Scientist: The target is a SnoaL-like domain-containing protein from Alphaproteobacteria: MPSRERVEAFLKEVVEGSHVRAIADFYHDDATMQENLGVPRRGREALMAREQSVLDRIQKMHTHPVQIFLVDGDTVAIRWTFDRIDKDGTVRRLEEVALQQWRGDRIAKEQFFYDTATAWGLVGPDGTVVQS

The starting nanobody, numbered sequentially along its chain: EVQLVESGGGLVQAGGSLRLSCVASGILVSSATMAWYRQPPGNERDWVATIVSDLTFYADSVKGRFTVSRDNAKNTLYLQMNSLEPEDTATYYCWDQNDDIWGQGTLVTVSS

Predicted starting complex, target first:
């Protein structure tokens, strides 16, 4: 079971630090990430490489401070908001829930849930998001 | 209709400063997603800076030298440009992401 302090350290790394380092330091070597009901991606090294590739293709990823997260035993749920600034300067937003299963002090399995109709849509007036 | 009018460009020596203004009508600058772009002579338009909600983001080439801000009472977006370099020479445009509307541009020339 992760301590609440361990989970908060993970949140801090994602918000203030590096997404790639968060994968390196907080995920098991055989960890999985799944988008909605898609095919899970497996393996910490592959997850890190994919995350780095995503970051290399954009201008900036901004992770908003976490306002809601829950810890219950080995299960963690986090509400994330990300703003992506593309290389052409457009701003796109994703809001999602991450559902994580931890094994000890590392994440073994993660599934992201979000509305595909608005995922990475353009940020409009007062922070609304429109279909891309 | 949405209109954006840039002003404040001119000739400035390297190391100098300028403040550009983008006066908006037909939208509220306070709530809009807006950006500054620049087009160097003979080149494509490059992203400079973006403001969304209370967050600002900058291209690496201008970070630490340029600052975006708003004056909501004047419905105006600003670009404060410090430590200017000859490579900053360009026509600067403001852009309203929501409506895909551009201003006419204001020319900045940085001499060495």
């Amino acid at each position: 079971m992760p301590s609440r302090e361990r989970v908060e350290a993970f949140l801090k790394e994602v918000v203030e630090g590096s997404h790639v380092r968060a994968i390196a330091d907080f995920y098991h070597d055989d960890a999985t990430m799944q988008e909605n009901l898609g095919v899970p991606r497996r393996g910490r090294e592959a997850l890190m490489a994919r995350e780095q590739s995503v970051l290399d293709r954009i201008q900036k990823m901004h992770t908003h401070p976490v306002q809601i997260f829950l810890v219950d035993g080995d299960t963690v749920a986090i509400r994330w908001t990300f703003d992506r600034i593309d290389k052409d300067g457009t701003v796109r937003r994703l809001e999602e829930v991450a559902l994580q299963q931890w094994r000890g002090d590392r994440i073994a399995k993660e599934q992201f849930f979000y509305d595909t109709a608005t995922a990475w849509g353009l940020v409009g007036p007062d922070g609304t998001v429109v279909q891309s | 209709e949405v209109q954006l009018v840039e002003s404040g460009g001119g000739l400035v020596q390297a190391g100098g400063s300028l403040r550009l203004s983008c006066v908006a009508s037909g939208i509220l600058v306070s709530s809009a997603t807006m950006a500054w772009y620049r087009q160097p002579p003979g080149n494509e338009r490059d992203w400079v800076a973006t403001i969304v909600s209370d967050l600002t983001f900058y291209a690496d080439s201008v970070k630490g030298r340029f600052t975006v801000s708003r004056d909501n009472a004047k419905n105006t977006l600003y670009l404060q440009m410090n430590s200017l370099e000859p490579e900053d020479t360009a026509t600067y445009y403001c852009w309203d992401q929501n409506d895909d509307i551009w201003g006419q541009g204001t020319l900045v020339t940085v001499s060495s």

Colleague: All the complexes are computer models, and the binding outcomes are predictions drawn from them rather than measurements.

Scientist: Does Q97E, in CDR3, give this binder better affinity than the starting design has?

Colleague: No, predicted affinity is far poorer. Q97 hydrogen bonds to the target backbone at V91 and V123, while the glutamate variant finds no reliable binding position. Glutamate adds a negative charge and lacks the amide's hydrogen bond donor, which probably suits that backbone badly.

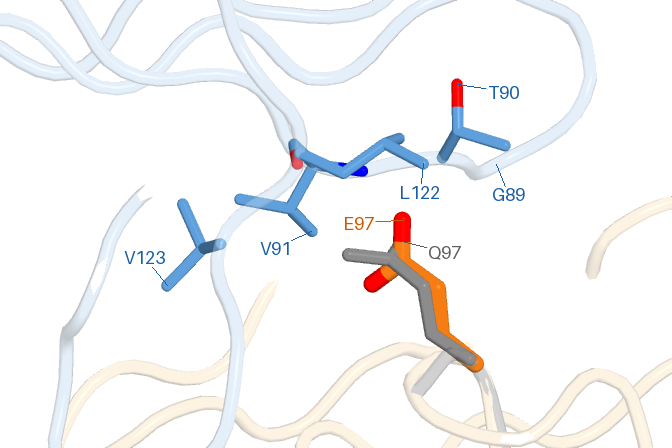
Q97E laid onto the earlier pose near target V91 and V123, with the old side chain gray, the new one orange and target residues blue. Dashes in these pictures mark polar contacts in a single prediction; some don't hold up in repeat predictions, and the text doesn't count them.

Scientist: Rate the neighboring mutation N98D as positive, negative or null for affinity.

Colleague: Strongly negative, the prediction says. N98 rests against target G124 and P125, and with aspartate the model cannot place the binder convincingly. Neither target residue offers a positive charge, so the carboxylate may give up water for little return.

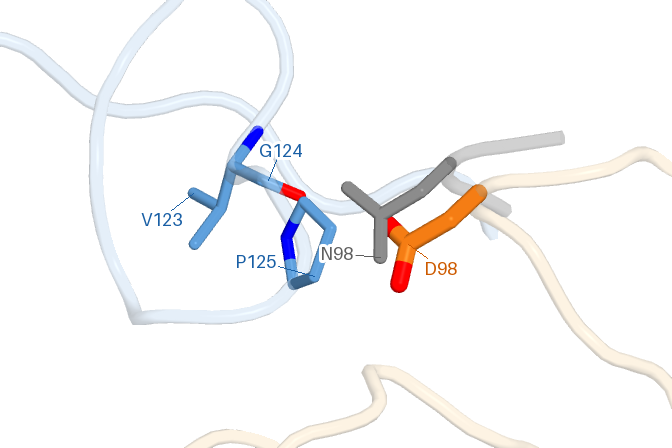
N98D beside target V123, G124 and P125.

Scientist: What does Q97R do to binding?

Colleague: Nothing notable; predicted binding holds steady, but the pose shifts. Arginine touches target G89 in place of glutamine's backbone bonds. Binder S31 loses its bond to target D126, and T33 lets go of V91 and V123. Meanwhile binder W47, S53 and F57 reach target K60, G127 and D83, respectively. The gains seem to offset the losses, and Q97 stays.

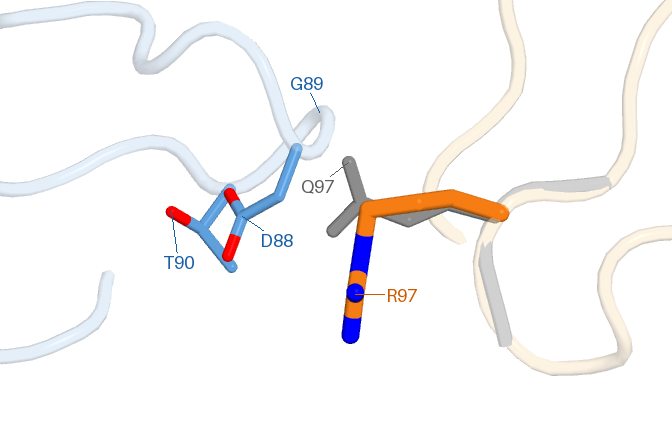
Q97R near target D88, G89 and T90, with the old binder laid onto the new pose.

Scientist: If we make F57L, in CDR2, do we lose affinity?

Colleague: Yes, predicted affinity falls sharply. F57 lies against target K60, H62 and I85, and the leucine variant has no dependable modeled complex. Leucine is still hydrophobic, but probably cannot cover that patch as a broad, flat ring does.

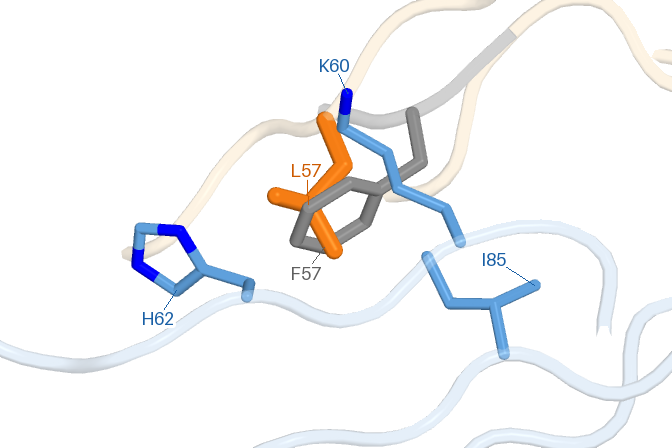
F57L beside target K60, H62 and I85.

Scientist: Does F57Y give better affinity than the current lead has?

Colleague: No, it is predicted to be much poorer. The ring that meets target K60, H62 and I85 is retained, yet the binder's placement again becomes uncertain. The added hydroxyl may lack room or a partner, which suggests that both shape and nonpolar character matter here.

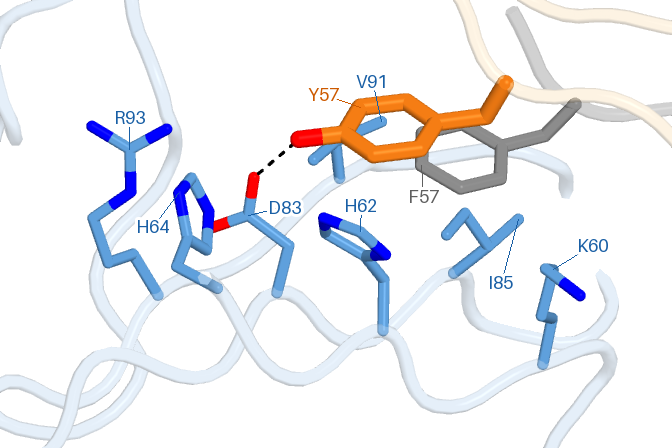
F57Y among target residues including K60, H62, D83 and I85.

Scientist: How would you rate L55K, also in CDR2?

Colleague: Null for predicted affinity, most likely. L55 leans on target H62, whereas lysine makes no lasting contact, and binder T50 loses its packing against target V91. The leucine contact appears dispensable, but lysine brings no advantage, so L55 stays.

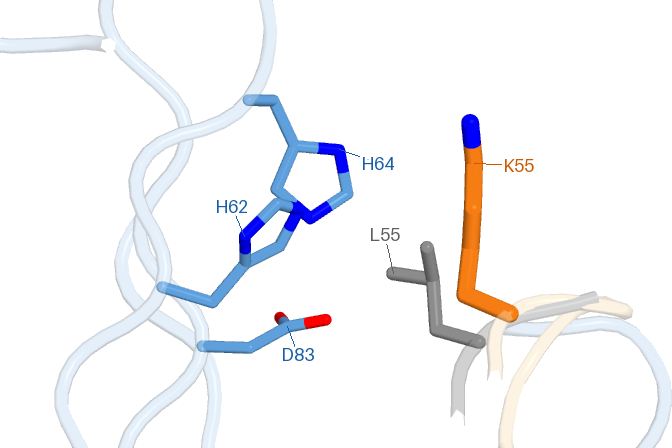
L55K near target H62, H64 and D83.

Scientist: What does T33S, in CDR1, do to binding?

Colleague: It greatly weakens predicted binding. T33 both nestles against target V91 and hydrogen bonds to the V123 backbone, and with serine no trustworthy pose emerges. Serine retains the hydroxyl but lacks the methyl group, which may supply packing and help orient the bond.

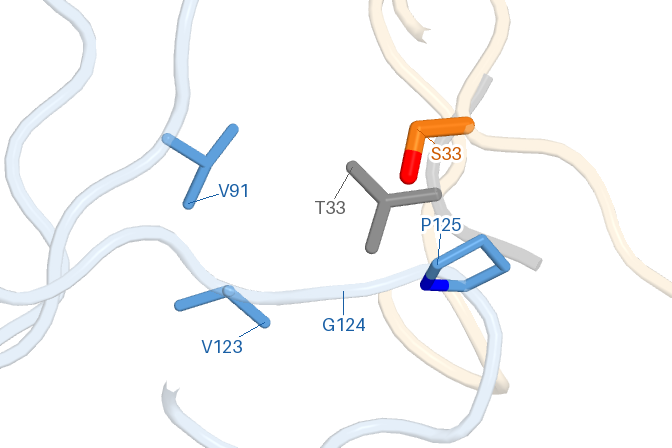
T33S near target V91, V123, G124 and P125.

Scientist: If we make Q97A, do we lose affinity?

Colleague: Yes, the predicted loss is large, and the model no longer settles on a complex. Alanine cannot make glutamine's side-chain bonds to the target backbone at V91 and V123, and it is presumably too short to find substitute contacts as arginine does.

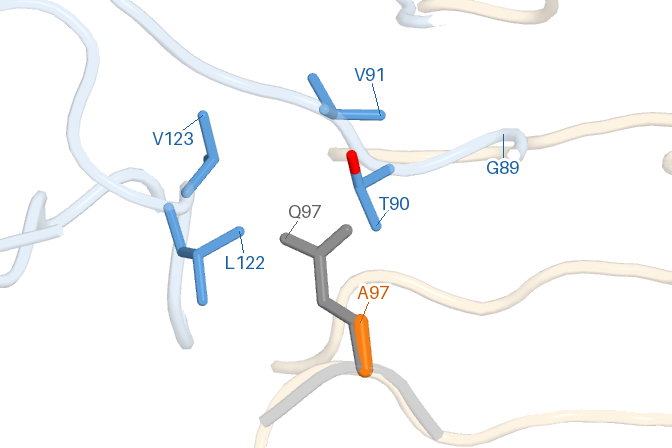
Q97A laid onto the earlier pose near target V91, L122 and V123.

Scientist: Does Q97W improve on the current lead's affinity?

Colleague: No, computed affinity is far poorer, again without a credible pose. A rigid indole probably cannot fit where the slim amide meets the backbone of target V91 and V123. Glutamine and arginine, the tolerated residues, are both long, flexible hydrogen bond donors.

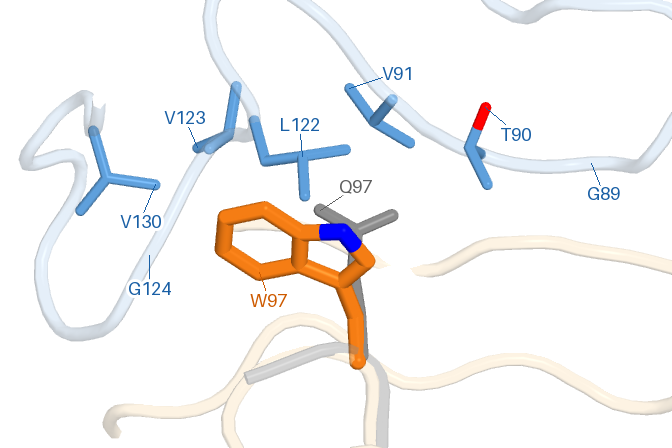
Q97W laid onto the earlier pose near target V91, L122, V123 and V130.

Scientist: Is N98V positive, negative or null for affinity?

Colleague: Strongly positive in the prediction, and this becomes the current lead. Asparagine touches target G124 and P125, while valine keeps only G124, so added contacts do not explain the gain. A plausible reason is that a nonpolar side chain costs less to bury against this largely nonpolar stretch.

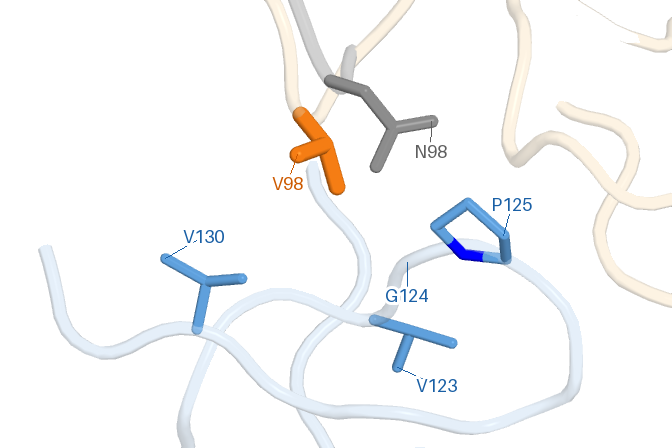
N98V near target V123, G124, P125 and V130.

Scientist: With V98 in place, what does T33S do to binding?

Colleague: It still weakens predicted binding severely. This time there is a pose to inspect: serine keeps the bond to the target's V123 backbone but loses V91, and binder W95 parts from target T90. That supports the idea that threonine's methyl matters and the hydrogen bond alone is insufficient.

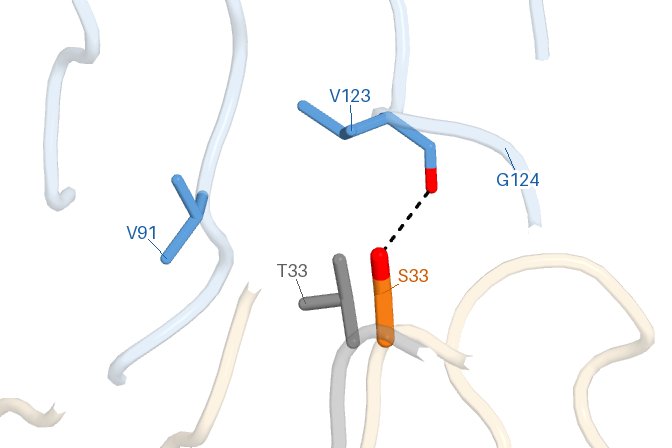
T33S beside target V91, V123 and G124.

Scientist: If we make V98T, do we lose affinity?

Colleague: Yes, predicted affinity falls. The contact moves from target G124 to P125. Threonine has nearly valine's shape, with a hydroxyl replacing a methyl, so polarity is the likely cost. V98 stays.

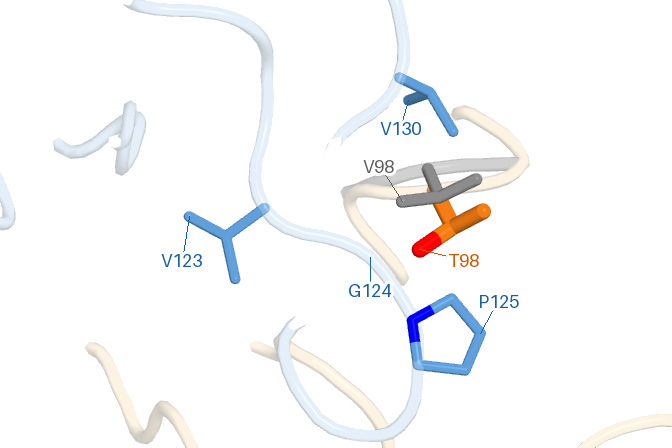
V98T near target G124, P125 and V130.

Scientist: Does S31R, in CDR1, give better affinity than the current lead has?

Colleague: No, predicted affinity is poorer. S31 touches target P125 and D126, and its backbone bonds to that of D126. Arginine preserves the D126 contacts and adds a salt bridge there, but P125 is lost, as is binder W95's contact with target T90. The new ion pair apparently does not repay the lost packing.

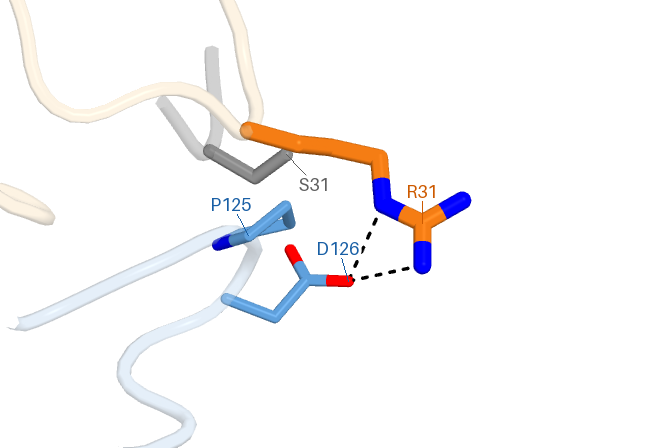
S31R beside target P125 and D126.

Scientist: Rate L55G for affinity.

Colleague: Negative, going by the prediction. The contact with target H62 disappears, and binder T33, F57 and W95 lose target V91, K60 and T90, respectively. Binder S53 gains target D126 and G127, but binder D54 comes near the like-charged target D83. Since lysine also gives up H62 without a clear penalty, the trouble may be that glycine loosens the loop.

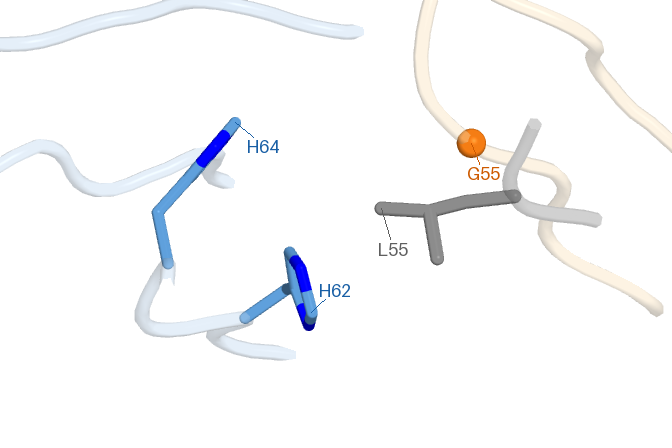
L55G near target H62 and H64.

Scientist: What does Y58F, in CDR2, do to binding?

Colleague: It strengthens predicted binding, and joins N98V in the current lead. The mutation removes a hydroxyl from a ring that only grazes target Q59, both before and after. The contacts do not explain this improvement.

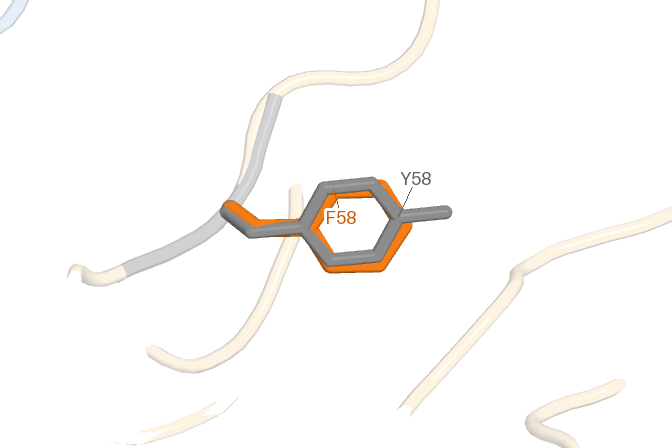
Y58F, with no target residue close enough to be drawn.

Scientist: If we make T33Y, do we lose affinity?

Colleague: Yes, a great deal in the prediction. Tyrosine gives up threonine's contact with target V91 and its bond to V123, which it merely brushes. Binder S31 also detaches from target P125 and D126, although binder Y37 gains packing with target D88, and V98 with P125. The ring probably pries CDR1 away, so this site seems to tolerate neither a smaller residue nor a much larger one.

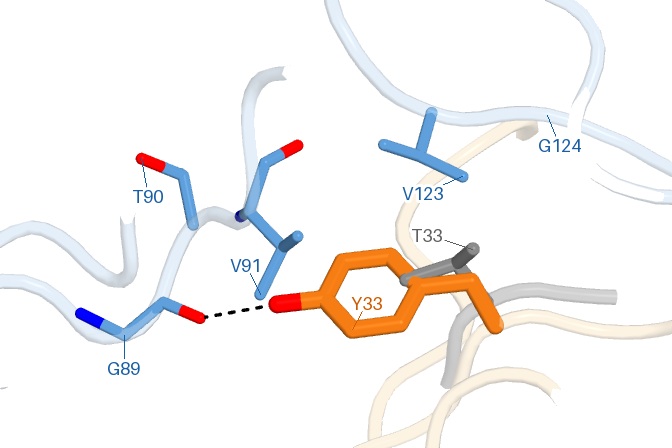
T33Y near target G89, T90, V91 and V123.

Scientist: Does the reversion V98N give better affinity than the current lead has?

Colleague: No, predicted affinity is far poorer. In the current lead, V98 sits against target V130, while asparagine lies by P125 instead. Binder S31 loses target P125, and binder Y37 gains packing with target D88. Valine's advantage thus persists alongside F58, consistent with a preference for a nonpolar side chain.

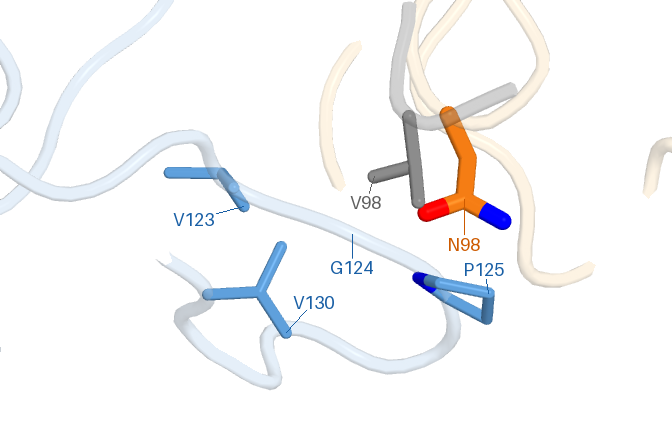
V98N near target G124, P125 and V130.

Scientist: Is V52D, in CDR2, positive, negative or null?

Colleague: Strongly negative for predicted affinity. V52 fits against target V91 and V123, and the aspartate variant yields no reliable complex. Burying a charge against those valines is probably too costly, so V52 stays.

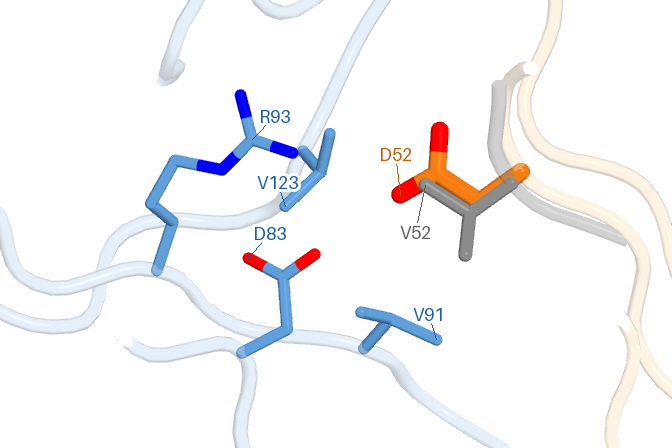
V52D laid onto the earlier pose near target D83, V91, R93 and V123.

Scientist: Which design comes out best overall?

Colleague: The one carrying Y58F/N98V. It has a confidently modeled interface and is predicted to bind far better than the start.

Its sequence is: EVQLVESGGGLVQAGGSLRLSCVASGILVSSATMAWYRQPPGNERDWVATIVSDLTFFADSVKGRFTVSRDNAKNTLYLQMNSLEPEDTATYYCWDQVDDIWGQGTLVTVSS

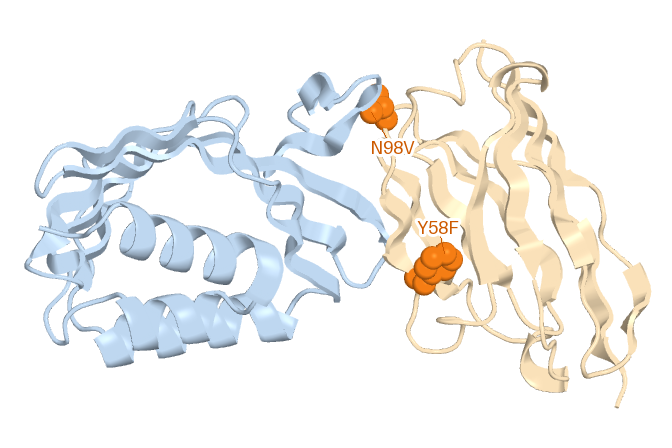
The final complex, with the target pale blue, the binder pale orange and the side chains that differ from the start as orange spheres.

Scientist: So what does this target want from a binder?

Colleague: The predictions favor close nonpolar packing combined with hydrogen bonds to the target's backbone. Target V91 and V123 are central, and the binder meets them with threonine at 33, a small hydrophobic valine at 52 and a glutamine amide at 97. Phenylalanine at binder 57 covers target K60, H62 and I85. Nonpolar valine at 98 suits the G124 and V130 region, and small serine at 31 fits the loop at target D126. Phenylalanine is favored at 58 for unclear reasons, while 55 accepts leucine or lysine.

Binder Y37 and T50 bond to the target backbone at D88 and G89, W47 covers Q59, I85, D88 and G89, and W95 meets T90, though no trial tests those binder positions.

The predictions argue against acidic residues at binder 52, 97 and 98, added hydroxyls at 57 and 98, and glycine at 55. They also disfavor shrinking 33, 57 or 97, putting bulky rings at 33 or 97, and trading packing for a salt bridge at 31.